The target, a putative 3-methyladenine DNA glycosylase: MPPPPPQSPLPRAFFDGRAEHVAPLLIGRVIEHRTPQGAVAVRITEVEAYEGQGEDPAAHSYRGRTPRNAATFGPPGHAYVYFTYGMHHCLNLVCRPEGTASAVLLRAGEVVAGVEQARARRGAAAAARPDRELARGPARLAQALGLDLRHNGLDVCDPDGPLRVLPGEPAPSDRVVAGPRTGISTAAELPWRFHLSGDATVSPYRRHTPRRRAGTPRPGGTS

The starting design, an 88-residue minibinder: DDELLDLLDEDLDDEDIFDYIKGREDDGDLSPEYVVHQFKMAYKKFEKTGDLEQFIRNMKSIVEELEFQIKWYAKNPDDYERRRRRRR

Backbone model:
């Protein structure tokens, strides 16, 4: 399939709203990271919304500003990238006006440009796996795009910037499915996970295993 | 803690581990215990995969995060005091 024609990035105003309203509108949009070695572009197929301090106990910003989450308090349309537990980066897009913490986590997508570079970045874990797995999960997506802490705070609305969110072909609203967020025990009723119905790049749904929160016995951990 | 390390011994996908970590309330704040735990997690993953280049990248990322946090708190001392009160 040929690459899409060149597009200008989504405007700042697109991100200047509540994360749970912005998140479903990101399905079908394209995040592109341009480097001297080439560009990798991912069509977004799964996201989660997080709202700020005092509103969403599942958000990193719920207990206030820290070095890790400071980007979420900045202007909308900026990347929020963090590294967690020695293993993974993840990518979020900041929403709402500056001073209010909110963000959308990019959980999965289809690599639509730069497949070989994305595979190389994923390393041995992806060497023999299908292309649809390259960005199927938040850690995989960040790795496929080649993101790390140096990209935290980048303006994704800047047409000349290395990391941009492009219009792509937004999904029709009837193809966007809302449900509970993965691995979250607080505010678990909020339907703030959004994904493209039937798409093979959406991450597997195995939330029951990762939940090890208050009062739940751990598998094999009774001894 | 050792429970996260034990999860890496199981036949769990990296994304399952990600979501387990994401569901915790710990925000990865600057502390020696967190640093040691991050190193152990990176090493355990290396034992499973044999991917030395990924291990080195993860170690560099841990150091970069710590340097960022130190510099950030130096520039934001009120936030550091607030953090200290919350932790103890």
């Amino acid at each position: 399939m040929p690459p899409p024609p060149p597009q200008s990035p989504l405007p700042r105003a697109f991100f200047d709203g509540r994360a749970e309203h912005v998140a479903p509108l990101l399905i079908g949009r394209v995040i592109e990271h341009r480097t001297p070695q080439g560009a990798v572009a991912v069509r977004i197929t799964e996201v989660e919304a997080y709202e700020g301090q005092g509103e969403d106990p599942a958000a990193h910003s719920y207990r206030g500003r820290t070095p890790r989450n400071a980007a979420t308090f900045g202007p909308p349309g900026h990347a929020y990238v963090y590294f967690t537990y020695g293993m993974h980066h993840c990518l979020n897009l900041v929403c709402r006006p500056e001073g209010t913490a909110s963000a959308v986590l990019l959980r999965a997508g289809e690599v639509v440009a730069g497949v070989e570079q994305a595979r190389a970045r994923r390393g041995a874990a992806a060497a023999a796996r299908p292309d649809r797995e390259l960005a199927r999960g938040p850690a995989r997506l960040a790795q496929a795009l080649g993101l790390d802490l140096r990209h935290n705070g980048l303006d994704v609305c800047d047409p000349d910037g290395p990391l941009r969110v492009l219009p792509g072909e937004p999904a029709p609203s009837d193809r966007v499915v809302a449900g509970p967020r993965t691995g979250i025990s607080t505010a678990a009723e909020l339907p703030w996970r959004f994904h493209l119905s039937g798409d093979a790049t959406v991450s597997p749904y195995r939330r029951h295993t990762p939940r090890r929160r208050a009062g739940t016995p751990r598998p094999g951990g009774t001894s | 803690d050792d429970e996260l390390l034990d999860l890496l011994d199981e036949d769990l996908d990296d994304e399952d581990i990600f979501d387990y970590i994401k569901g915790r309330e710990d925000d990865g704040d600057l502390s020696p215990e967190y640093v040691v735990h991050q190193f152990k997690m990176a090493y355990k993953k290396f034992e499973k995969t044999g991917d030395l280049e990924q291990f080195i990248r993860n170690m560099k990322s841990i150091v970069e995060e710590l340097e960022f946090q130190i510099k950030w708190y130096a520039k934001n001392p009120d936030d550091y005091e607030r953090r200290r009160r919350r932790r103890r």

The site centred on the target's F83–C90 stretch, whose loop presented Y85, G86 and M87 to the binder's helices. On one side, binder helix 2 met a charged surface that included target E48, R107, R140 and R206. On the other, helix 4 lay across target R65–A70. All structures and binding effects here were computed rather than measured, and may be mistaken. Each design was made from the best sequence so far, called the parent sequence.

## Design 1

With Q38→M + W72→L in place, predicted binding was far weaker than for the parent sequence. Binder Q38 had hydrogen-bonded to the target's G86 backbone, which a methionine side chain cannot do. Binder W72 had covered target R65, T66, P67 and A70, whereas leucine reached only P67. Either loss could have mattered.

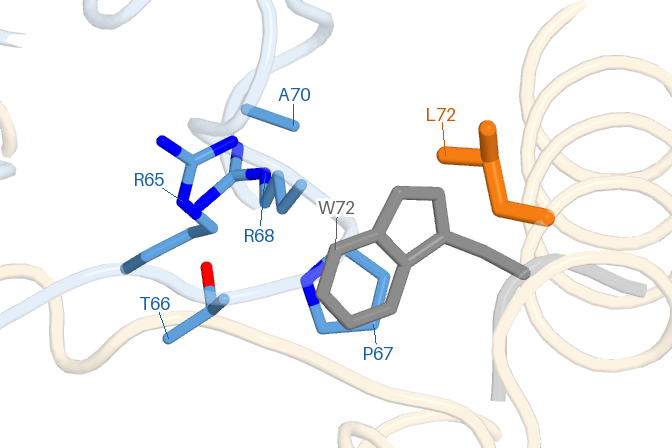
W72→L beside target R65, T66, P67, R68 and A70, with the old side chain gray, the new one orange and target residues blue. Each close-up shows one of several predicted models, with close polar atoms joined by dashes; a bond that most other predictions lack is treated as absent in the text.

## Design 2

The next pair, F18→Y + N76→Y, lowered predicted affinity. Binder F18 had nestled among target T84, H88, C90 and P138, but the pose shifted and tyrosine found no lasting partner. Binder position 76 only grazed target R65, before and after.

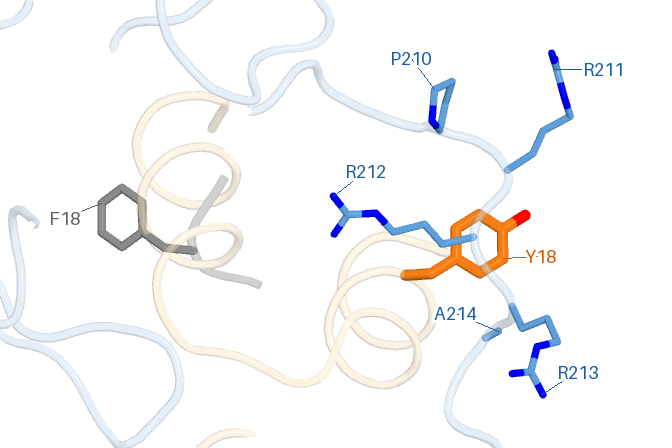
F18→Y near target P210–A214, with the old binder laid onto the new pose.

## Design 3

D14→L + I62→R greatly weakened modelled binding. Binder D14 had touched target H88, and binder I62 had rested on target F83 and G86. A long, charged arginine may suit that nonpolar patch poorly, but the binder could not be placed reliably, so its new contacts were unknown.

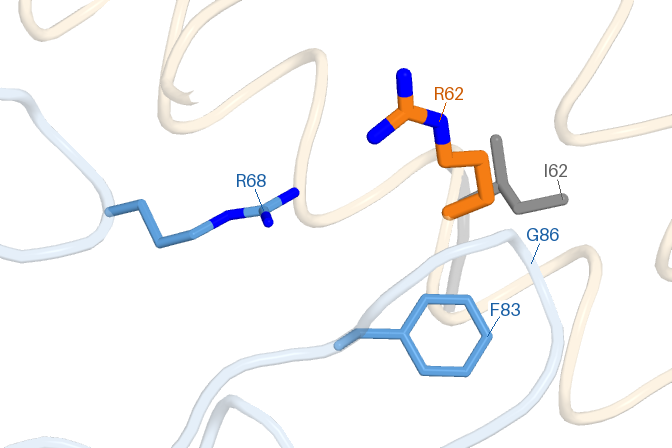
I62→R with target R68, F83 and G86.

## Design 4

According to the structural model, L8→V + W72→T decreased binding. Both swaps shrank a side chain: binder V8 scarcely reached target M87, which leucine had packed against, and binder T72 kept only target P67. Lost surface coverage was a plausible cause.

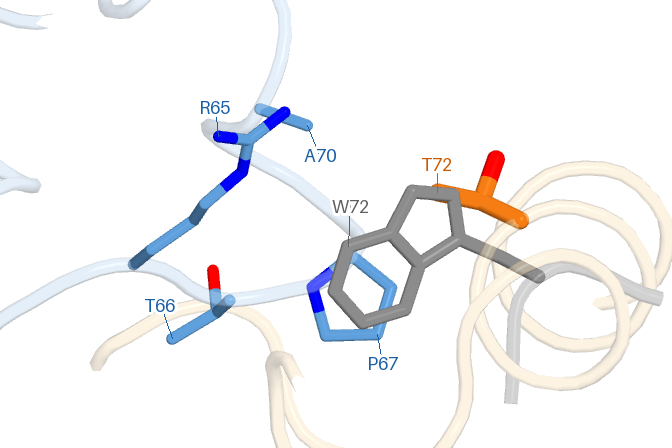
W72→T with target R65, T66, P67 and A70.

## Design 5

Relative to the parent sequence, D16→S + D79→S weakened the predicted association. Binder S16 held target R206 through a hydrogen bond in place of a salt bridge, and position 79 lost its bridge to target R65. This suggested that acids suited these arginines better.

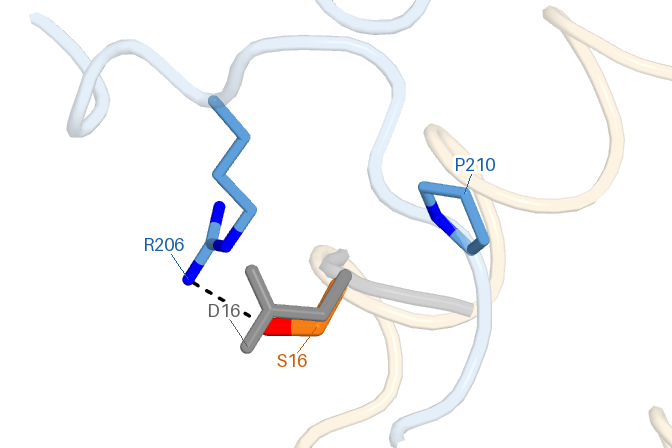
D16→S with target R206 and P210.

## Design 6

With E3→Y + N58→H, the modelled binder engaged the target less well. Binder position 3 made no steady contact in either form. Binder H58 kept the hydrogen bond to the target's G86 backbone and added one to M87, but its packing moved from F83 and G86 to M87. Binder Q54 also lost its bond to target Q143.

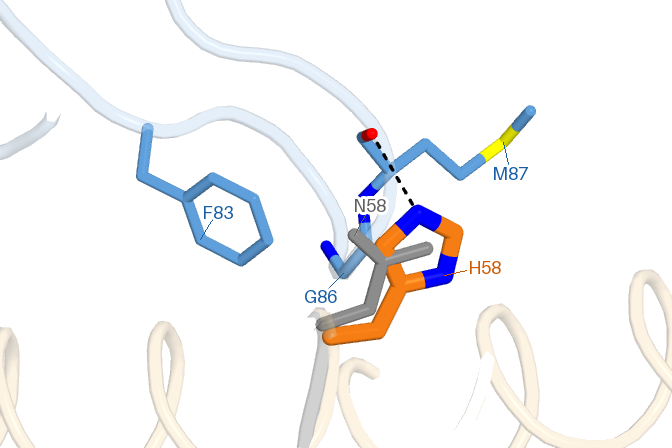
N58→H with target F83, G86 and M87.

## Design 7

For E25→I + Q38→H, computed affinity fell sharply. Binder I25 gained contact with target Y85, and binder H38 lay against target T84, Y85 and G86. The hydrogen bond from position 38 to the G86 backbone was again absent, and extra packing apparently did not compensate.

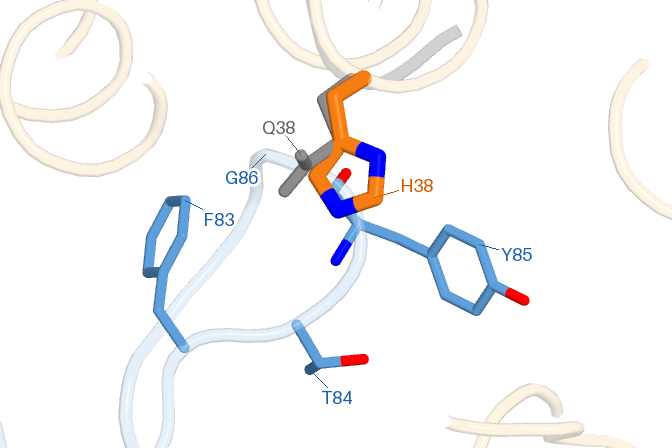
Q38→H with target F83, T84, Y85 and G86.

## Design 8

K22→E + D27→N weakened predicted binding. Binder K22 had formed a salt bridge with target E48 and hydrogen bonds to target Y50 and the T182 backbone. Glutamate kept none of these, perhaps repelled by E48, and the pose shifted. Binder position 27 lost only glancing contacts.

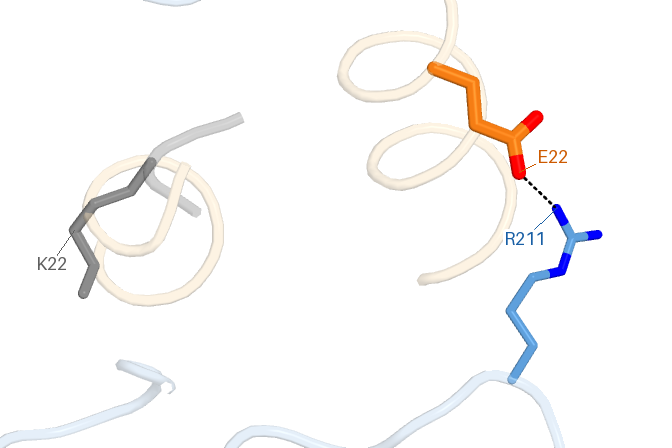
K22→E near target R211, with the old binder laid onto the new pose.

## Design 9

In the model, E15→V + Q38→F greatly decreased binding. Binder E15 had lain along target G137–R140, hydrogen-bonding to the backbone of A139 and R140 at the start of a helix, a natural place for a carboxylate. Valine merely touched R140. Binder F38 stayed against target Y85 and G86 without the backbone bond.

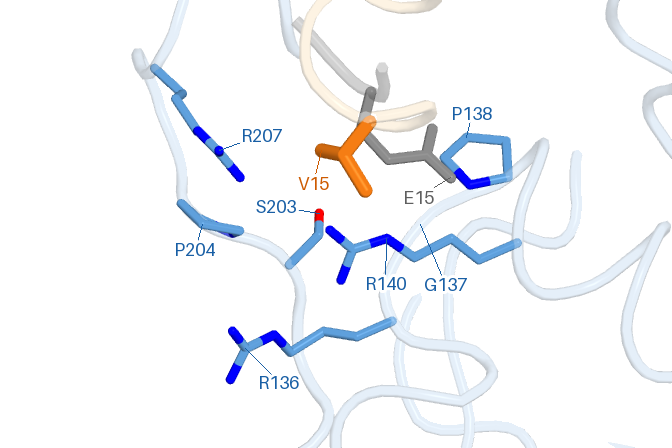
E15→V with target residues including R136, G137, P138 and R140.

## Design 10

Compared with the parent sequence, D16→E + R24→L strengthened the predicted association. Binder E16 kept the negative charge but lay against target R206 without the earlier salt bridge, while position 24 lost a faint touch on target Y85. Elsewhere, binder Y20, D26 and E65 gained contact with target H208, Y85 and L149, respectively. The swapped residues' own contacts did not explain the gain. Both swaps were carried into the new parent sequence.

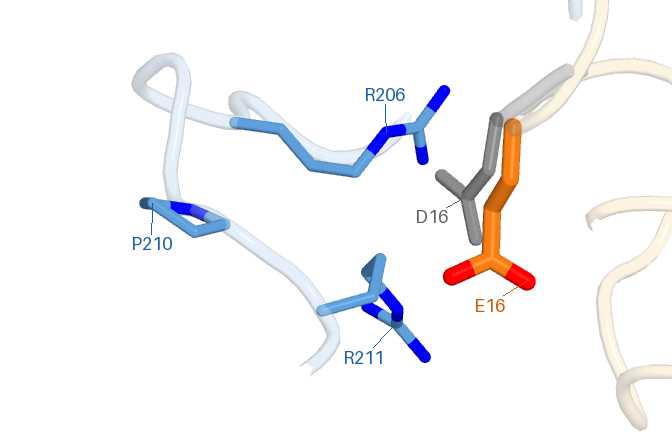
D16→E with target R206, P210 and R211.

## Design 11

With F18→Y + R86→H in place, predicted engagement was poorer than for the new parent sequence. This time binder Y18 retained target H88, C90 and P138, although binder E15 slipped off P138. Binder position 86 lost only marginal contacts. Both designs with Y18 had lost ground, hinting that its hydroxyl was unwelcome.

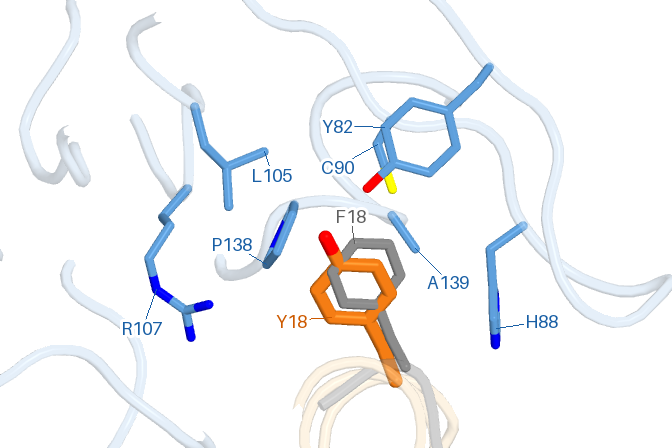
F18→Y with target residues including H88, C90, L105 and P138.

## Design 12

The pair E10→Y + H37→V lowered expected affinity by a wide margin. Binder position 10 traded a salt bridge with target R211 for a passing touch on R212. Binder V37 lost histidine's contact with target Y85, and in the shifted pose binder D26 also left Y85.

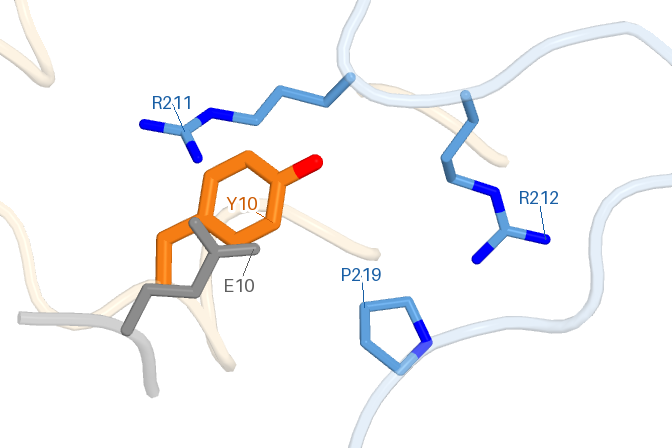
E10→Y with target R211, R212 and P219.

## Design 13

S61→G + E64→Q improved modelled binding. Binder E64 had sat near the like charge of target D148. Neutral glutamine instead hydrogen-bonded to target D148 and the L149 backbone, fitting against both residues. Binder G61 gave up most of serine's contact with target F83. Replacing repulsion with hydrogen bonds seemed the likelier explanation, though neither swap was tested alone. Both joined the parent sequence.

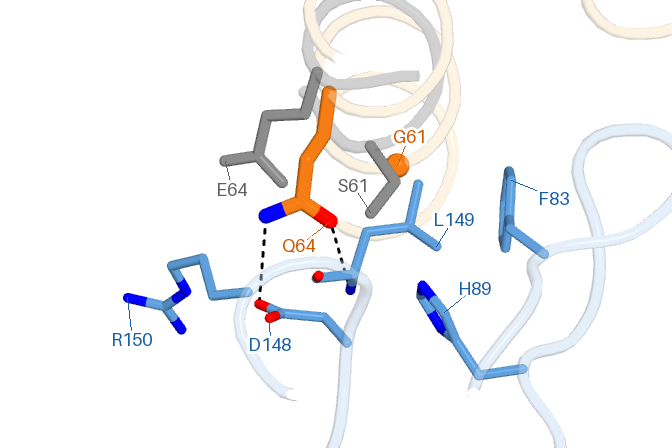
S61→G + E64→Q with target F83, H89, D148, L149 and R150.

## Design 14

According to the model, Q38→D + G61→Y decreased binding steeply. The shorter binder D38 bonded to the backbone of target Y85 instead of G86. Binder Y61 reached target F83, H89 and D148, but the pose moved, and binder Y34 and Q54 lost hydrogen bonds. Added bulk or the missing G86 bond could have been responsible.

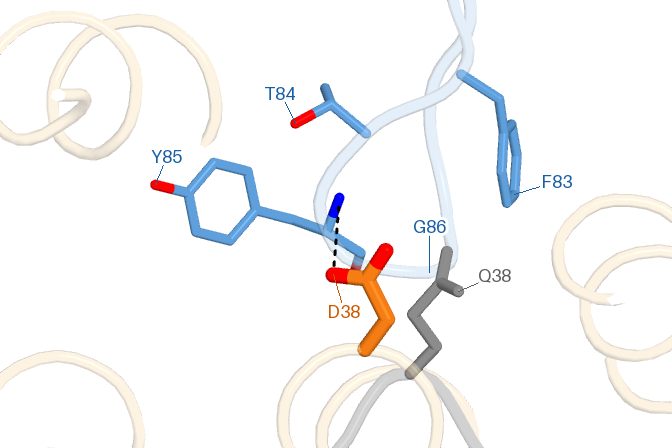
Q38→D with target F83, T84, Y85 and G86.

## Design 15

Against the parent sequence, G23→F + E25→V left the predicted association much weaker. Binder F23 only brushed target A58, while binder V25 leaned on target Y85. Binder Y34 lost its bond to the Y85 backbone and binder Q38 its packing against target G86, suggesting a disturbed grip on the central loop.

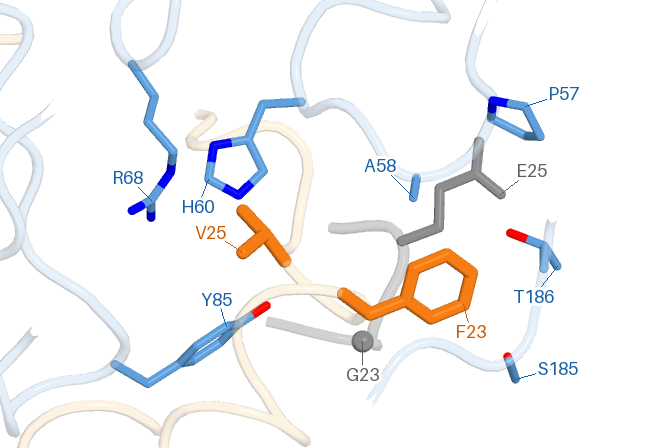
G23→F + E25→V with target residues including A58, H60, R68 and Y85.

## Design 16

With E25→V + W72→Y, the target was predicted to be held less well. Binder V25 now touched target R63. Binder Y72 covered much the same patch as tryptophan and hydrogen-bonded to target R65. The cost may have arisen at target Y85, which lost its backbone bond to binder Y34 and its contact with binder H37.

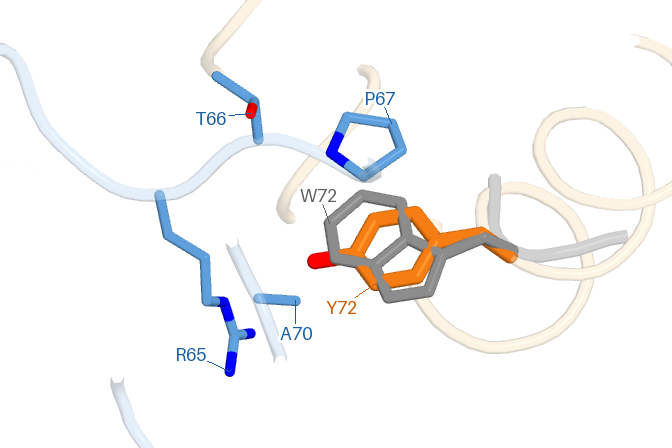
W72→Y with target R65, T66, P67 and A70.

## Design 17

For I21→V + G23→F, computed affinity dropped. Binder F23 settled against target Y50, A58, G183 and I184. However, the smaller binder V21 no longer reached target T84, and binder H37 left target Y85. The new contacts apparently did not offset these losses.

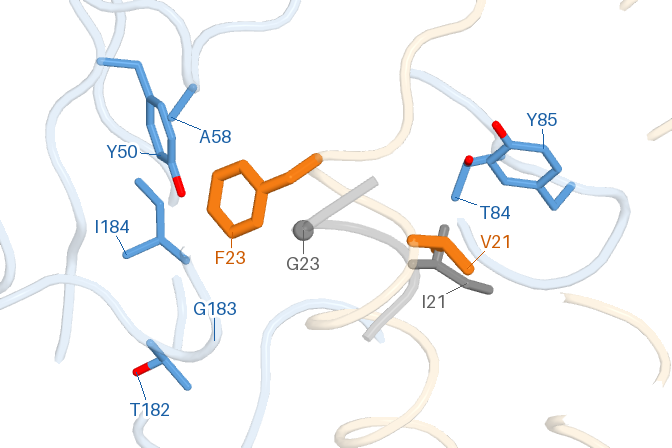
I21→V + G23→F with target residues including Y50, A58, T84, Y85 and G183.

## Design 18

E25→Y + H37→I severely weakened predicted binding. Binder Y25 spread over target H60, R68, T84 and Y85, but binder I37, like valine before it, lost Y85. The pose shifted, and binder E15 lost target G137, P138 and its bond to the A139 backbone. New salt bridges from helix 1 did not rescue the design.

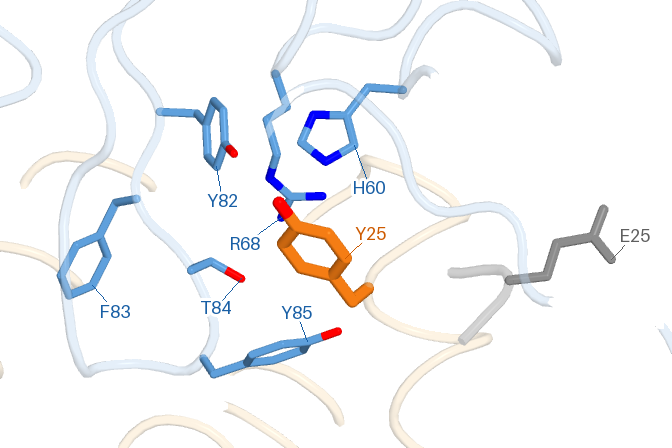
E25→Y with target H60, R68 and Y82–Y85, with the old binder laid onto the new pose.

## The resulting binder

Design 13 was the best overall, carrying D16→E + R24→L + S61→G + E64→Q. It was predicted to bind better than the start, with a confidently modelled interface in which binder E16 did form a salt bridge with target R206.

Its sequence: DDELLDLLDEDLDDEEIFDYIKGLEDDGDLSPEYVVHQFKMAYKKFEKTGDLEQFIRNMKGIVQELEFQIKWYAKNPDDYERRRRRRR

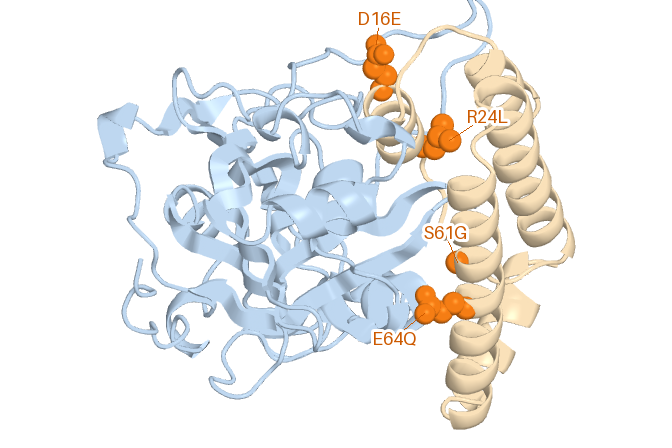
The whole final complex, with the target pale blue, the binder pale orange and side chains that differ from the start as orange spheres.

## What the target wanted

Because swaps always came in pairs, preferences at single positions remained inferences. The predictions most consistently favored an intact grip on the target's Y85–M87 loop, with binder Q38 offering an amide to the G86 backbone and the rings of binder Y34 and H37 lying against Y85. Every design that replaced Q38 or H37 fared far worse. Nonpolar binder L8, I21 and I62, along with the amide of N58, completed that grip.

On helix 2, the predictions favored a carboxylate at binder position 15 for the target's A139 and R140 backbone, glutamate at 16 beside target R206, phenylalanine at 18 against target H88, C90 and P138, and lysine at 22 for target E48. On helix 4, they favored a neutral amide at binder position 64 facing target D148, together with glycine at 61, and the broad ring of W72 over target P67 and its neighbours.

They disfavored designs that shrank well-packed side chains, removed the charges paired with target residues, or put hydrophobic or aromatic groups at binder positions 23 and 25. Extra contact repeatedly failed to pay when it came with a loosened hold on the central loop.